# Mutating a nanobody against a Micromonosporaceae flavin reductase

A tyrosine on one of the target's helices sits among several residues of the binder, with its ring against both CDR1 and CDR2. The target is a flavin reductase from Micromonosporaceae, possibly a single domain of it, and the binder is a 122-residue nanobody.

Target sequence: MSGSRSHIPSRPLWYCHSCPGVPWPCPPARASLLAEYADDRTALAVYLGSNLYEALADLHRLRPNPGPDAAAVFARFLAWAVPPRAPYWPEGEPSRNQRP

Starting nanobody: QVQLVETGGGLVQAGGSLRLSCAASGNNIIVVFMGWYRQAPGKQRELVAAINIKGRPAYADSVQGRFTISRDNAKNAVYLQMNSLTPEDTAVYFCNAFVLYLDGDIGYGFYWGQGTQVTVSS

Here is the predicted structure of the unmutated complex.
Amino acid sequence: MSGSRSHIPSRPLWYCHSCPGVPWPCPPARASLLAEYADDRTALAVYLGSNLYEALADLHRLRPNPGPDAAAVFARFLAWAVPPRAPYWPEGEPSRNQRP
Amino acid sequence: QVQLVETGGGLVQAGGSLRLSCAASGNNIIVVFMGWYRQAPGKQRELVAAINIKGRPAYADSVQGRFTISRDNAKNAVYLQMNSLTPEDTAVYFCNAFVLYLDGDIGYGFYWGQGTQVTVSS
């Protein structure tokens, strides 16, 4: 059959269903999502945030102590598609400390 | 910008109940999920309960069946009903929220409240 299979997450570890051993969202999933949501980046952000929520819950249940590294999960699920809003480091910020 | 305001903590006897509330303030935002964590002295902050925009809850095993999280999307508020409390539930409870900003370019933020003390006496 065609290799056009969707790259969806396999729970509860959230590996890509179609890429053995690769954490979702895998590179093909990221590309497909950007294309699918090209005209509605808000809907993409909500979808990724919903998956982030489910992943945090699944991973916490699997290992409640010390629990998942939330920052790493945020970066994996969301940072490639939706920038963090704070803190802001505008271009032209003095390079001395690179922070407000 | 976004502020989380927690209320409802206090002192209660074992077996008693408390209800915590938290509301996220801000314009042009979507609150994708909210939750409650707690931290007892000398311990790491741990998840208690969380709820997404569709109302699907998640609970730590230690509170399953005793605590109920709910959400009012119109108010960007989350509530934690805590029943059958024991001294082991004594902690500072922190609300958190994952927020999407809609003004200008889309962005996200993750925010914590200041915490509210819950003390359960025997």
């Amino acid at each position: 059959m065609s290799g056009s299979r969707s790259h969806i997450p396999s729970r509860p570890l959230w590996y890509c269903h179609s890429c053995p051993g690769v954490p979702w969202p895998c590179p093909p999933a990221r590309a497909s999502l950007l294309a699918e949501y090209a005209d509605d980046r808000t809907a993409l952000a909500v979808y990724l945030g919903s998956n982030l929520y489910e992943a945090l819950a699944d991973l916490h249940r699997l290992r409640p102590n010390p629990g998942p590294d939330a920052a790493a999960v945020f970066a994996r699920f969301l940072a490639w598609a939706v920038p963090p809003r704070a803190p802001y480091w505008p271009e032209g910020e003095p390079s001395r400390n690179q922070r407000p | 910008q976004v502020q989380l305001v927690e209320t409802g903590g206090g002192l209660v006897q074992a077996g008693g109940s408390l209800r915590l509330s938290c509301a996220a303030s801000g314009n042009n935002i979507i609150v994708v999920f909210m939750g409650w964590y707690r931290q007892a002295p000398g311990k790491q902050r741990e998840l208690v309960a969380a709820i997404n925009i569709k109302g699907r809850p998640a609970y730590a095993d230690s509170v399953q069946g005793r605590f109920t999280i709910s959400r009012d999307n119109a108010k960007n508020a989350v509530y934690l009903q805590m029943n059958s409390l024991t001294p082991e539930d004594t902690a500072v409870y922190f609300c958190n929220a994952f927020v999407l900003y809609l003004d200008g370019d889309i962005g996200y933020g993750f925010y914590w409240g200041q915490g509210t003390q819950v003390t359960v006496s025997s």

Numbering runs sequentially along each chain and follows no antibody scheme. All structures and binding effects here come from computer modelling, and none has been measured.

That tyrosine is the target's Y53. To one side of it lie the target's E54, A57, H60 and R61, facing CDR2 and the nearby framework. To the other, CDR3 covers a largely nonpolar surface that includes A45, V46, L52, F74 and L78, and reaches the loop from V82 to R85. Each candidate is made from the reference, the best design so far, and compared with it. The starting nanobody is the first reference.

## F33L and A50V

With F33L in CDR1 and A50V in CDR2, computed binding goes down sharply. In the reference, the binder's F33 lies against the target's L52, Y53 and F74, while A50 touches Y53 and hydrogen-bonds to it through the backbone. The candidate has no reliable pose. Losing a flat ring or crowding Y53 with a branched side chain could each be responsible.

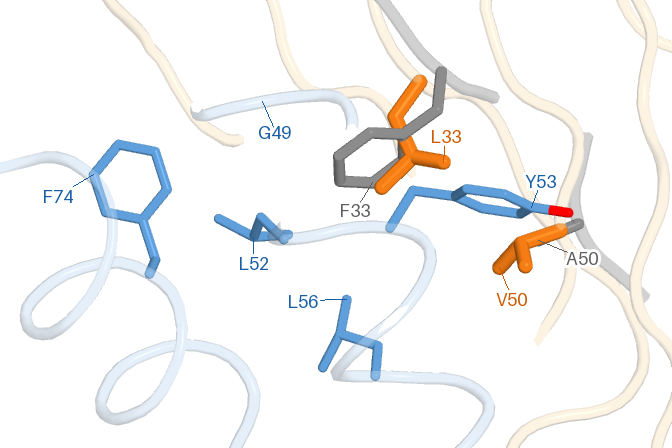
F33L and A50V near the target's L52, Y53 and F74, with old side chains in gray, new ones in orange and target residues in blue. Each close-up shows one of several predicted models, with close polar atoms joined by dashes; the description keeps to bonds found in a majority of the models.

## L100M and G107L

Predicted affinity decreases greatly for the CDR3 pair L100M and G107L. The binder's L100 rests on the target's A45 and V46, and G107 only grazes V82 and P83. The model cannot place this candidate with confidence, so there are no new contacts to inspect and neither mutation can be singled out.

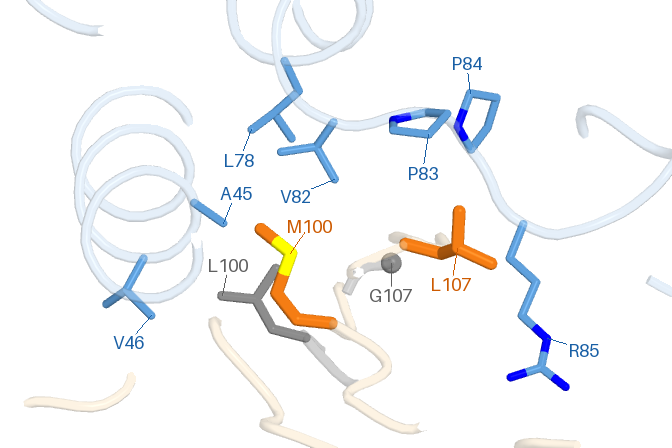
G107L and L100M with the target's A45, V46 and the stretch from V82 to R85.

## R56S

R56S, in CDR2, lowers computed binding. The arginine lies along the target's E54 and forms a salt bridge with it, while serine keeps only the backbone hydrogen bond to Y53. The mutation also removes a positive charge from the vicinity of the target's R11, but that relief apparently does not repay the lost ion pair.

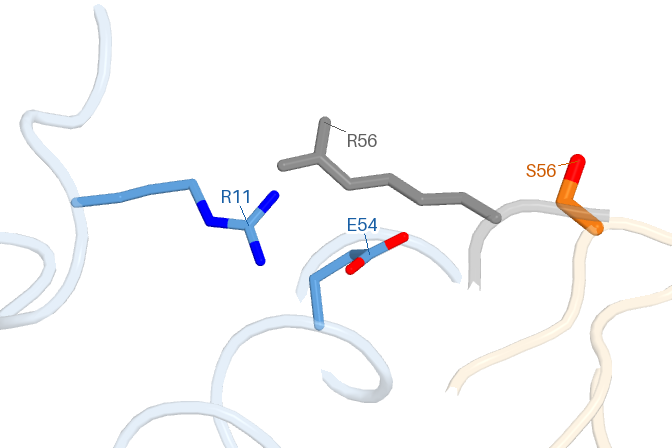
R56S with the target's R11 and E54.

## I51Q and F98Y

When I51Q in CDR2 joins F98Y in CDR3, predicted affinity decreases. Binder position 51 hardly meets the target's Y53 with either side chain. At 98, the ring stays on the target's F74 and L78 but trades L52 for G49, and elsewhere the binder's R56 stops packing against E54. A hydroxyl may suit this nonpolar patch poorly, though the glutamine could also contribute.

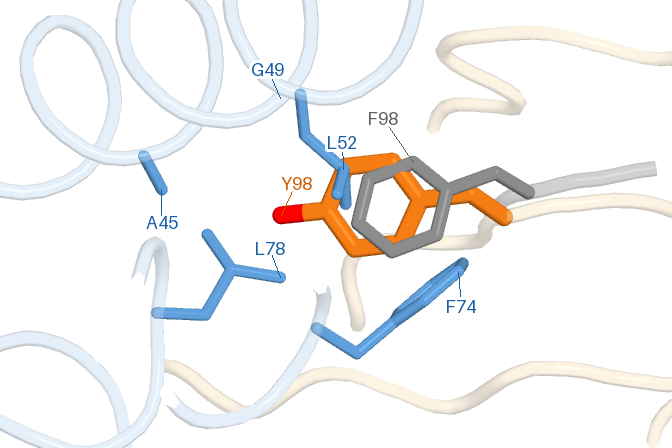
F98Y among the target's G49, L52, F74 and L78.

## Y108R

Y108R sends computed binding far down. This CDR3 tyrosine nestles among the target's L78, V82, P83 and P84, and its backbone pairs with those of P83 and R85. With arginine, no dependable pose emerges. A flexible, charged side chain is probably a poor substitute for a ring in such greasy surroundings.

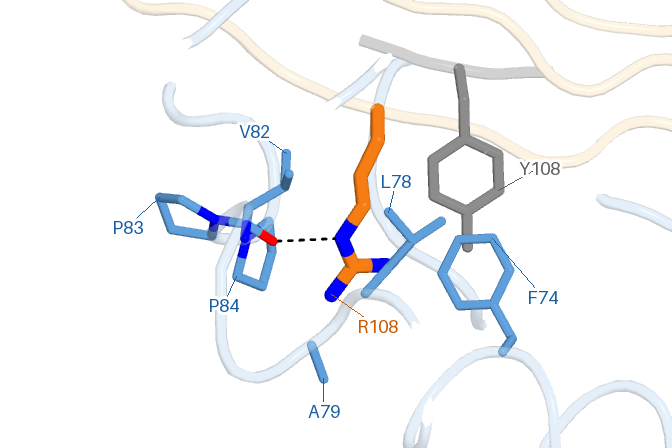
Y108R with the target's F74, L78, A79, V82, P83 and P84.

## R56K and G107F

Predicted affinity increases with R56K and G107F. The lysine preserves the salt bridge and packing with the target's E54 and, in this pose, avoids R11. Where glycine offered almost nothing, F107 spreads over the target's P83, P84 and R85, as aromatic rings often do against prolines. The binder's Y108 also gains F74 and A79, while A58 loses its backbone hydrogen bond to Y53.

The added ring is a plausible source of the gain, but this pair alone cannot establish that. Both mutations are carried into the new reference.

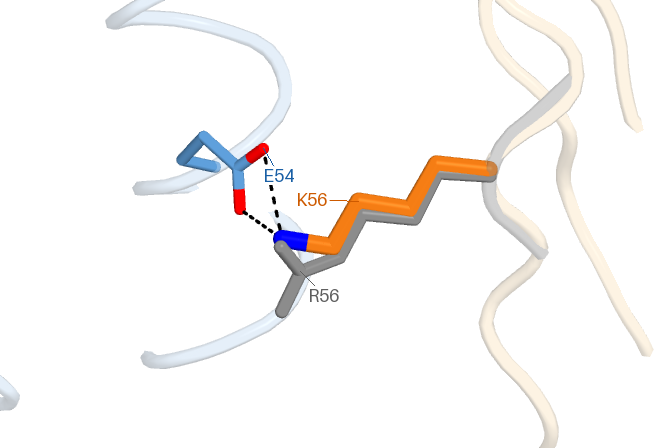
R56K beside the target's E54, with the old binder laid onto the new pose.

## Y101H and Y108D

Combining Y101H with Y108D in CDR3 brings a large decrease in predicted affinity. The binder's Y101 leans on the target's R85, whereas histidine finds no lasting contact. D108 retains the backbone pairing and adds a hydrogen bond to the target's Y88, but leaves F74, L78, A79 and P83 without its packing. The pose shifts, and the binder's I106 comes off A45 and V82. The new polar bond seems a poor exchange for so much nonpolar contact.

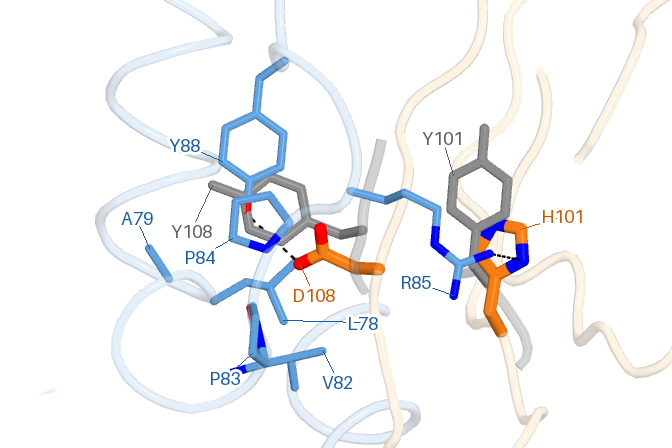
Y108D and Y101H with the target's L78, V82, P84, R85 and Y88.

## P57M and L100I

Computed binding goes down with P57M and L100I. Binder position 57, in CDR2, only brushes the target's Y53 before and after. At 100, isoleucine keeps the target's A45 but no longer reaches V46. Branching closer to the backbone may spoil the fit, although removing the proline could also loosen CDR2.

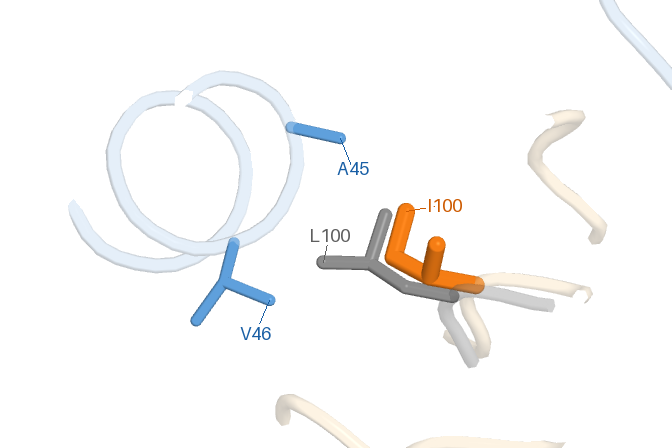
L100I with the target's A45 and V46.

## Y108F

On its own, Y108F decreases predicted affinity. Phenylalanine keeps the backbone pairing and most of the packing, but loses the target's F74 and picks up Y88. The tyrosine hydroxyl shows no hydrogen bond to the target, so its advantage may lie in extra reach or in how it seats the ring.

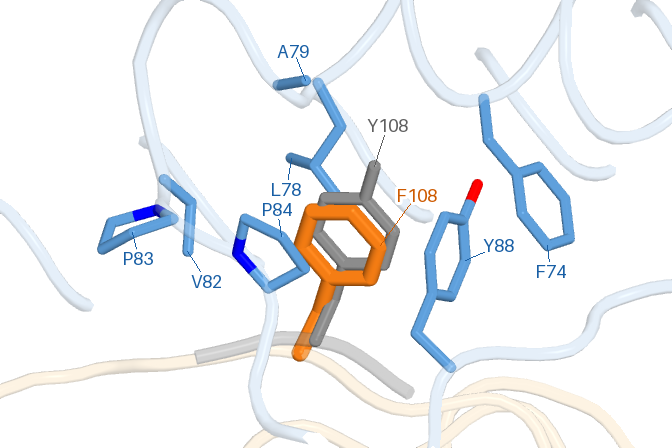
Y108F with the target's F74, L78, V82, P84 and Y88.

## K56L and Y108F

Pairing K56L with Y108F produces a steep fall in computed binding. Leucine at binder position 56 holds the backbone hydrogen bond to Y53 but gives up the salt bridge and packing with E54. F108 loses the target's F74 and A79, and the binder's F33 parts from the target's L56. Since Y108F alone costs less, the extra drop probably reflects the missing positive charge, in line with R56S.

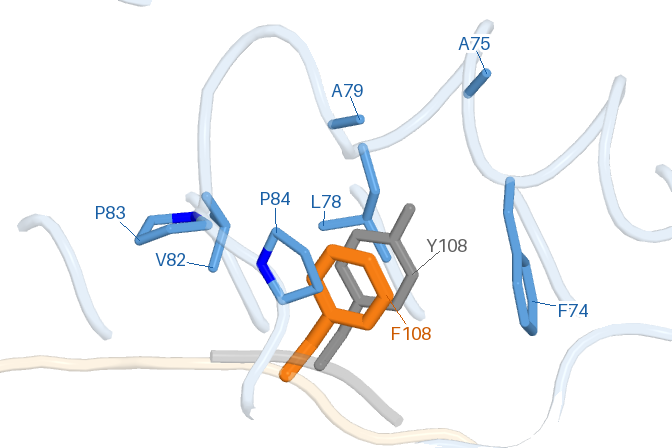
Y108F with the target's F74, L78, A79, V82, P83 and P84.

## F107M and Y108M

The double mutation F107M and Y108M takes predicted affinity down a long way. M107 touches only the target's R85, leaving the two prolines. M108 keeps much of the nonpolar packing, but A79 and the backbone pairing with P83 and R85 are lost. The binder's K56, F98 and I106 each shed some packing too. Being hydrophobic looks insufficient here, and rigid rings may help hold CDR3 against the target's loop.

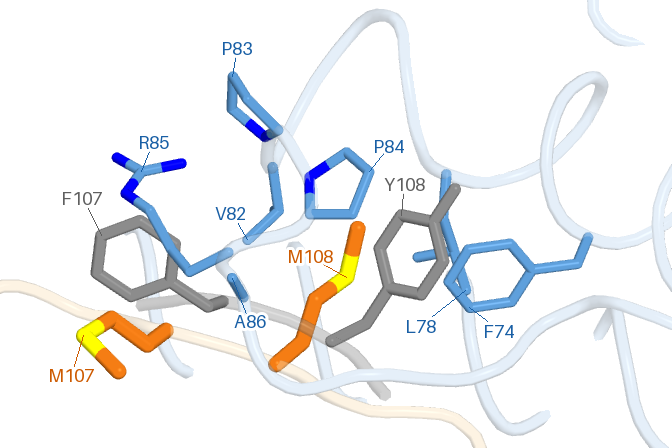
Y108M and F107M with the target's F74, L78 and the stretch from V82 to A86.

## A58Y

For A58Y, in CDR2, computed binding goes up. Alanine scarcely reaches the target's Y53 and A57. Tyrosine extends across A57, H60 and R61, and hydrogen-bonds to H60 and to the backbone of R61. A ring with a polar tip appears well matched to this partly polar stretch of helix. The candidate becomes the reference, now carrying R56K, A58Y and G107F.

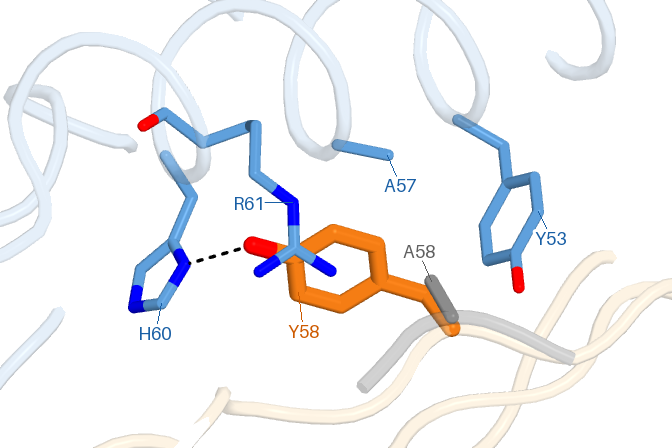
A58Y with the target's Y53, A57, H60 and R61.

## K56R

Restoring arginine through K56R leaves predicted affinity essentially unchanged. Both side chains form the salt bridge with the target's E54, and in this background both sit near R11, though only lysine also packs against E54. Either positive residue seems to serve, which suggests that G107F supplied most of the earlier paired gain. The reference keeps K56.

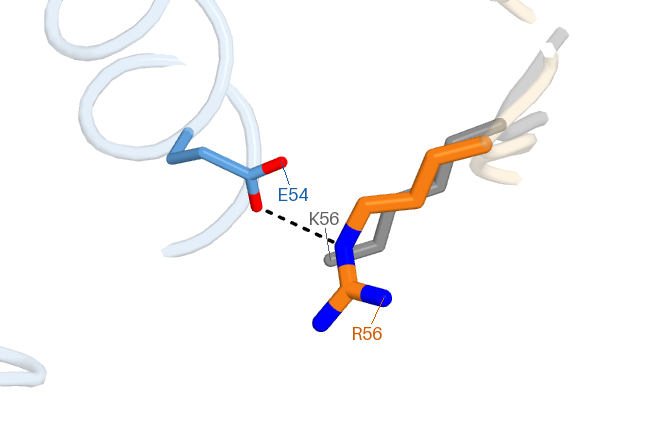
K56R beside the target's E54.

## L100R

L100R causes a large drop in computed binding. Leucine covers the small nonpolar side chains of the target's A45 and V46, and with arginine the model settles on no trustworthy pose. The likely difficulty is a long, charged group on a patch that offers it no acidic partner.

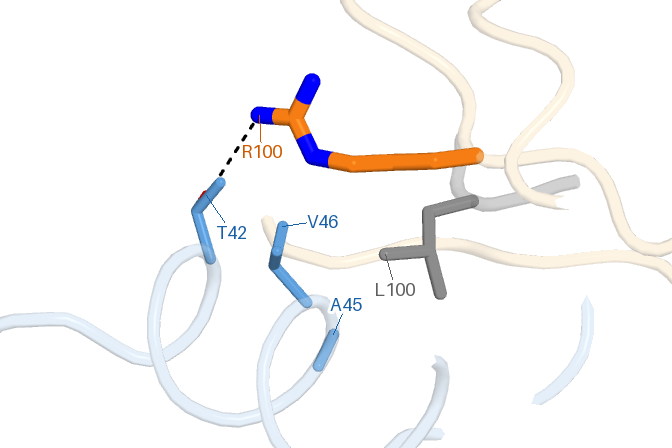
L100R with the target's T42, A45 and V46.

## I51V

With I51V, computed binding holds about level. In the current reference, the binder's I51 makes a backbone hydrogen bond to the target's Y53, while valine makes only a glancing contact. That bond evidently matters little, and a similar nonpolar side chain is tolerated. I51 stays in the reference.

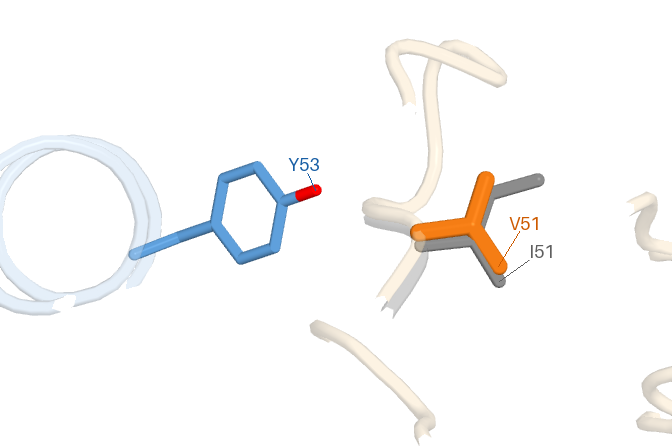
I51V next to the target's Y53.

## Y58G

Predicted affinity decreases sharply with Y58G. Glycine makes a backbone hydrogen bond to the target's Y53, but all of the tyrosine's packing and hydrogen bonding along A57, H60 and R61 disappears. This supports the reading that the side chain is what makes binder position 58 valuable.

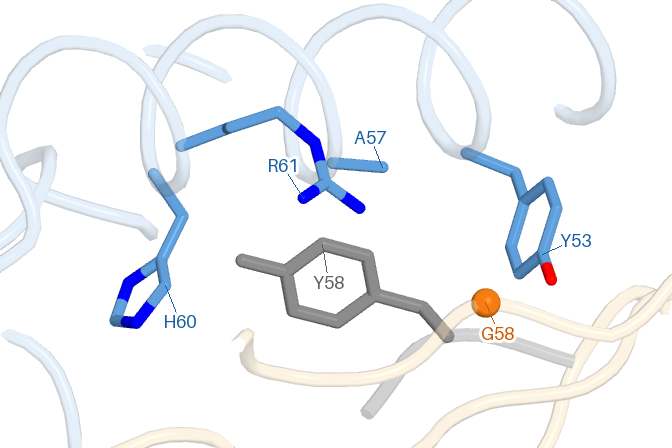
Y58G with the target's Y53, A57, H60 and R61.

## Y58L

Y58L drives computed binding down heavily. Leucine reaches the target's A57 but neither H60 nor R61, and its side chain cannot form hydrogen bonds. The binder's D61 loses its salt bridge to the target's R61, while F107 slips off P84 and Y108 off F74, although F33 gains F74. Nonpolar bulk apparently cannot replace the tyrosine's length and polar tip.

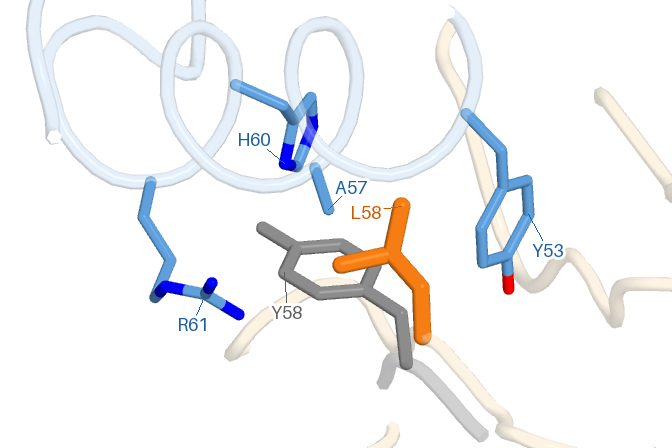
Y58L with the target's Y53, A57, H60 and R61.

## F98Y and L102Y

Together, F98Y and L102Y in CDR3 greatly decrease predicted affinity. Y98 again exchanges the target's L52 for G49. Y102 settles on T42, which leucine hardly reached, and the binder's D103 gains a salt bridge to R85. Against that, the salt bridge from the binder's D61 to the target's R61 breaks, I106 leaves V82 and Y108 leaves A79. F98Y is a suspect in both candidates that contain it, but it is never tested alone.

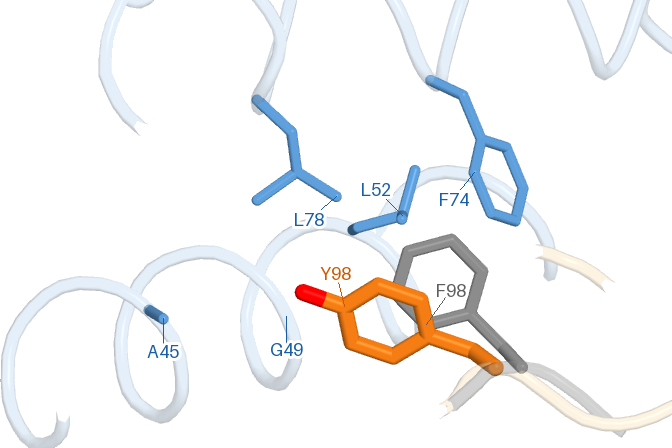
F98Y with the target's A45, G49, L52, F74 and L78.

## The resulting design

The best design overall carries R56K, A58Y and G107F. Its computed binding is far above that of the starting nanobody, and its interface is predicted with confidence.

Final sequence: QVQLVETGGGLVQAGGSLRLSCAASGNNIIVVFMGWYRQAPGKQRELVAAINIKGKPYYADSVQGRFTISRDNAKNAVYLQMNSLTPEDTAVYFCNAFVLYLDGDIFYGFYWGQGTQVTVSS

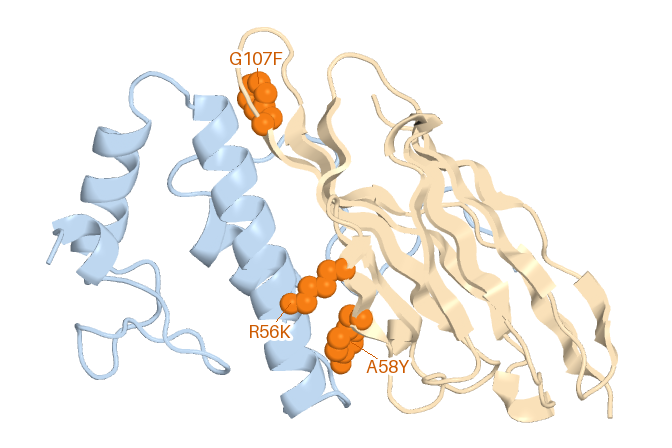
The whole final complex, with the target in pale blue, the binder in pale orange and the side chains that differ from the start as orange spheres.

## What this target wants from a binder

In CDR3, the predictions favor aromatic rings against the target's nonpolar patch and proline-containing loop. Binder position 108 does best as tyrosine, reaching F74 and L78 while its backbone pairs with P83 and R85, and even phenylalanine falls short. Phenylalanine at 107 covers P83, P84 and R85, though its benefit is inferred from a paired mutation. Leucine at 100 suits A45 and V46.

In CDR2, they favor tyrosine at 58, which combines packing with hydrogen bonds at the target's H60 and R61, and either lysine or arginine at 56 to pair with E54. Position 51 accepts isoleucine or valine. The binder's F33 and A50 around Y53, F98 on L52, F74 and L78, and Y101 on R85 are sensible to keep, with the caution that each was changed only alongside another mutation.

The predictions argue against charged side chains at binder positions 100 and 108, neutral ones at 56, glycine or leucine at 58, and methionines in place of the rings at 107 and 108. A new hydrogen bond or salt bridge is not expected to help if established packing is given up along the way.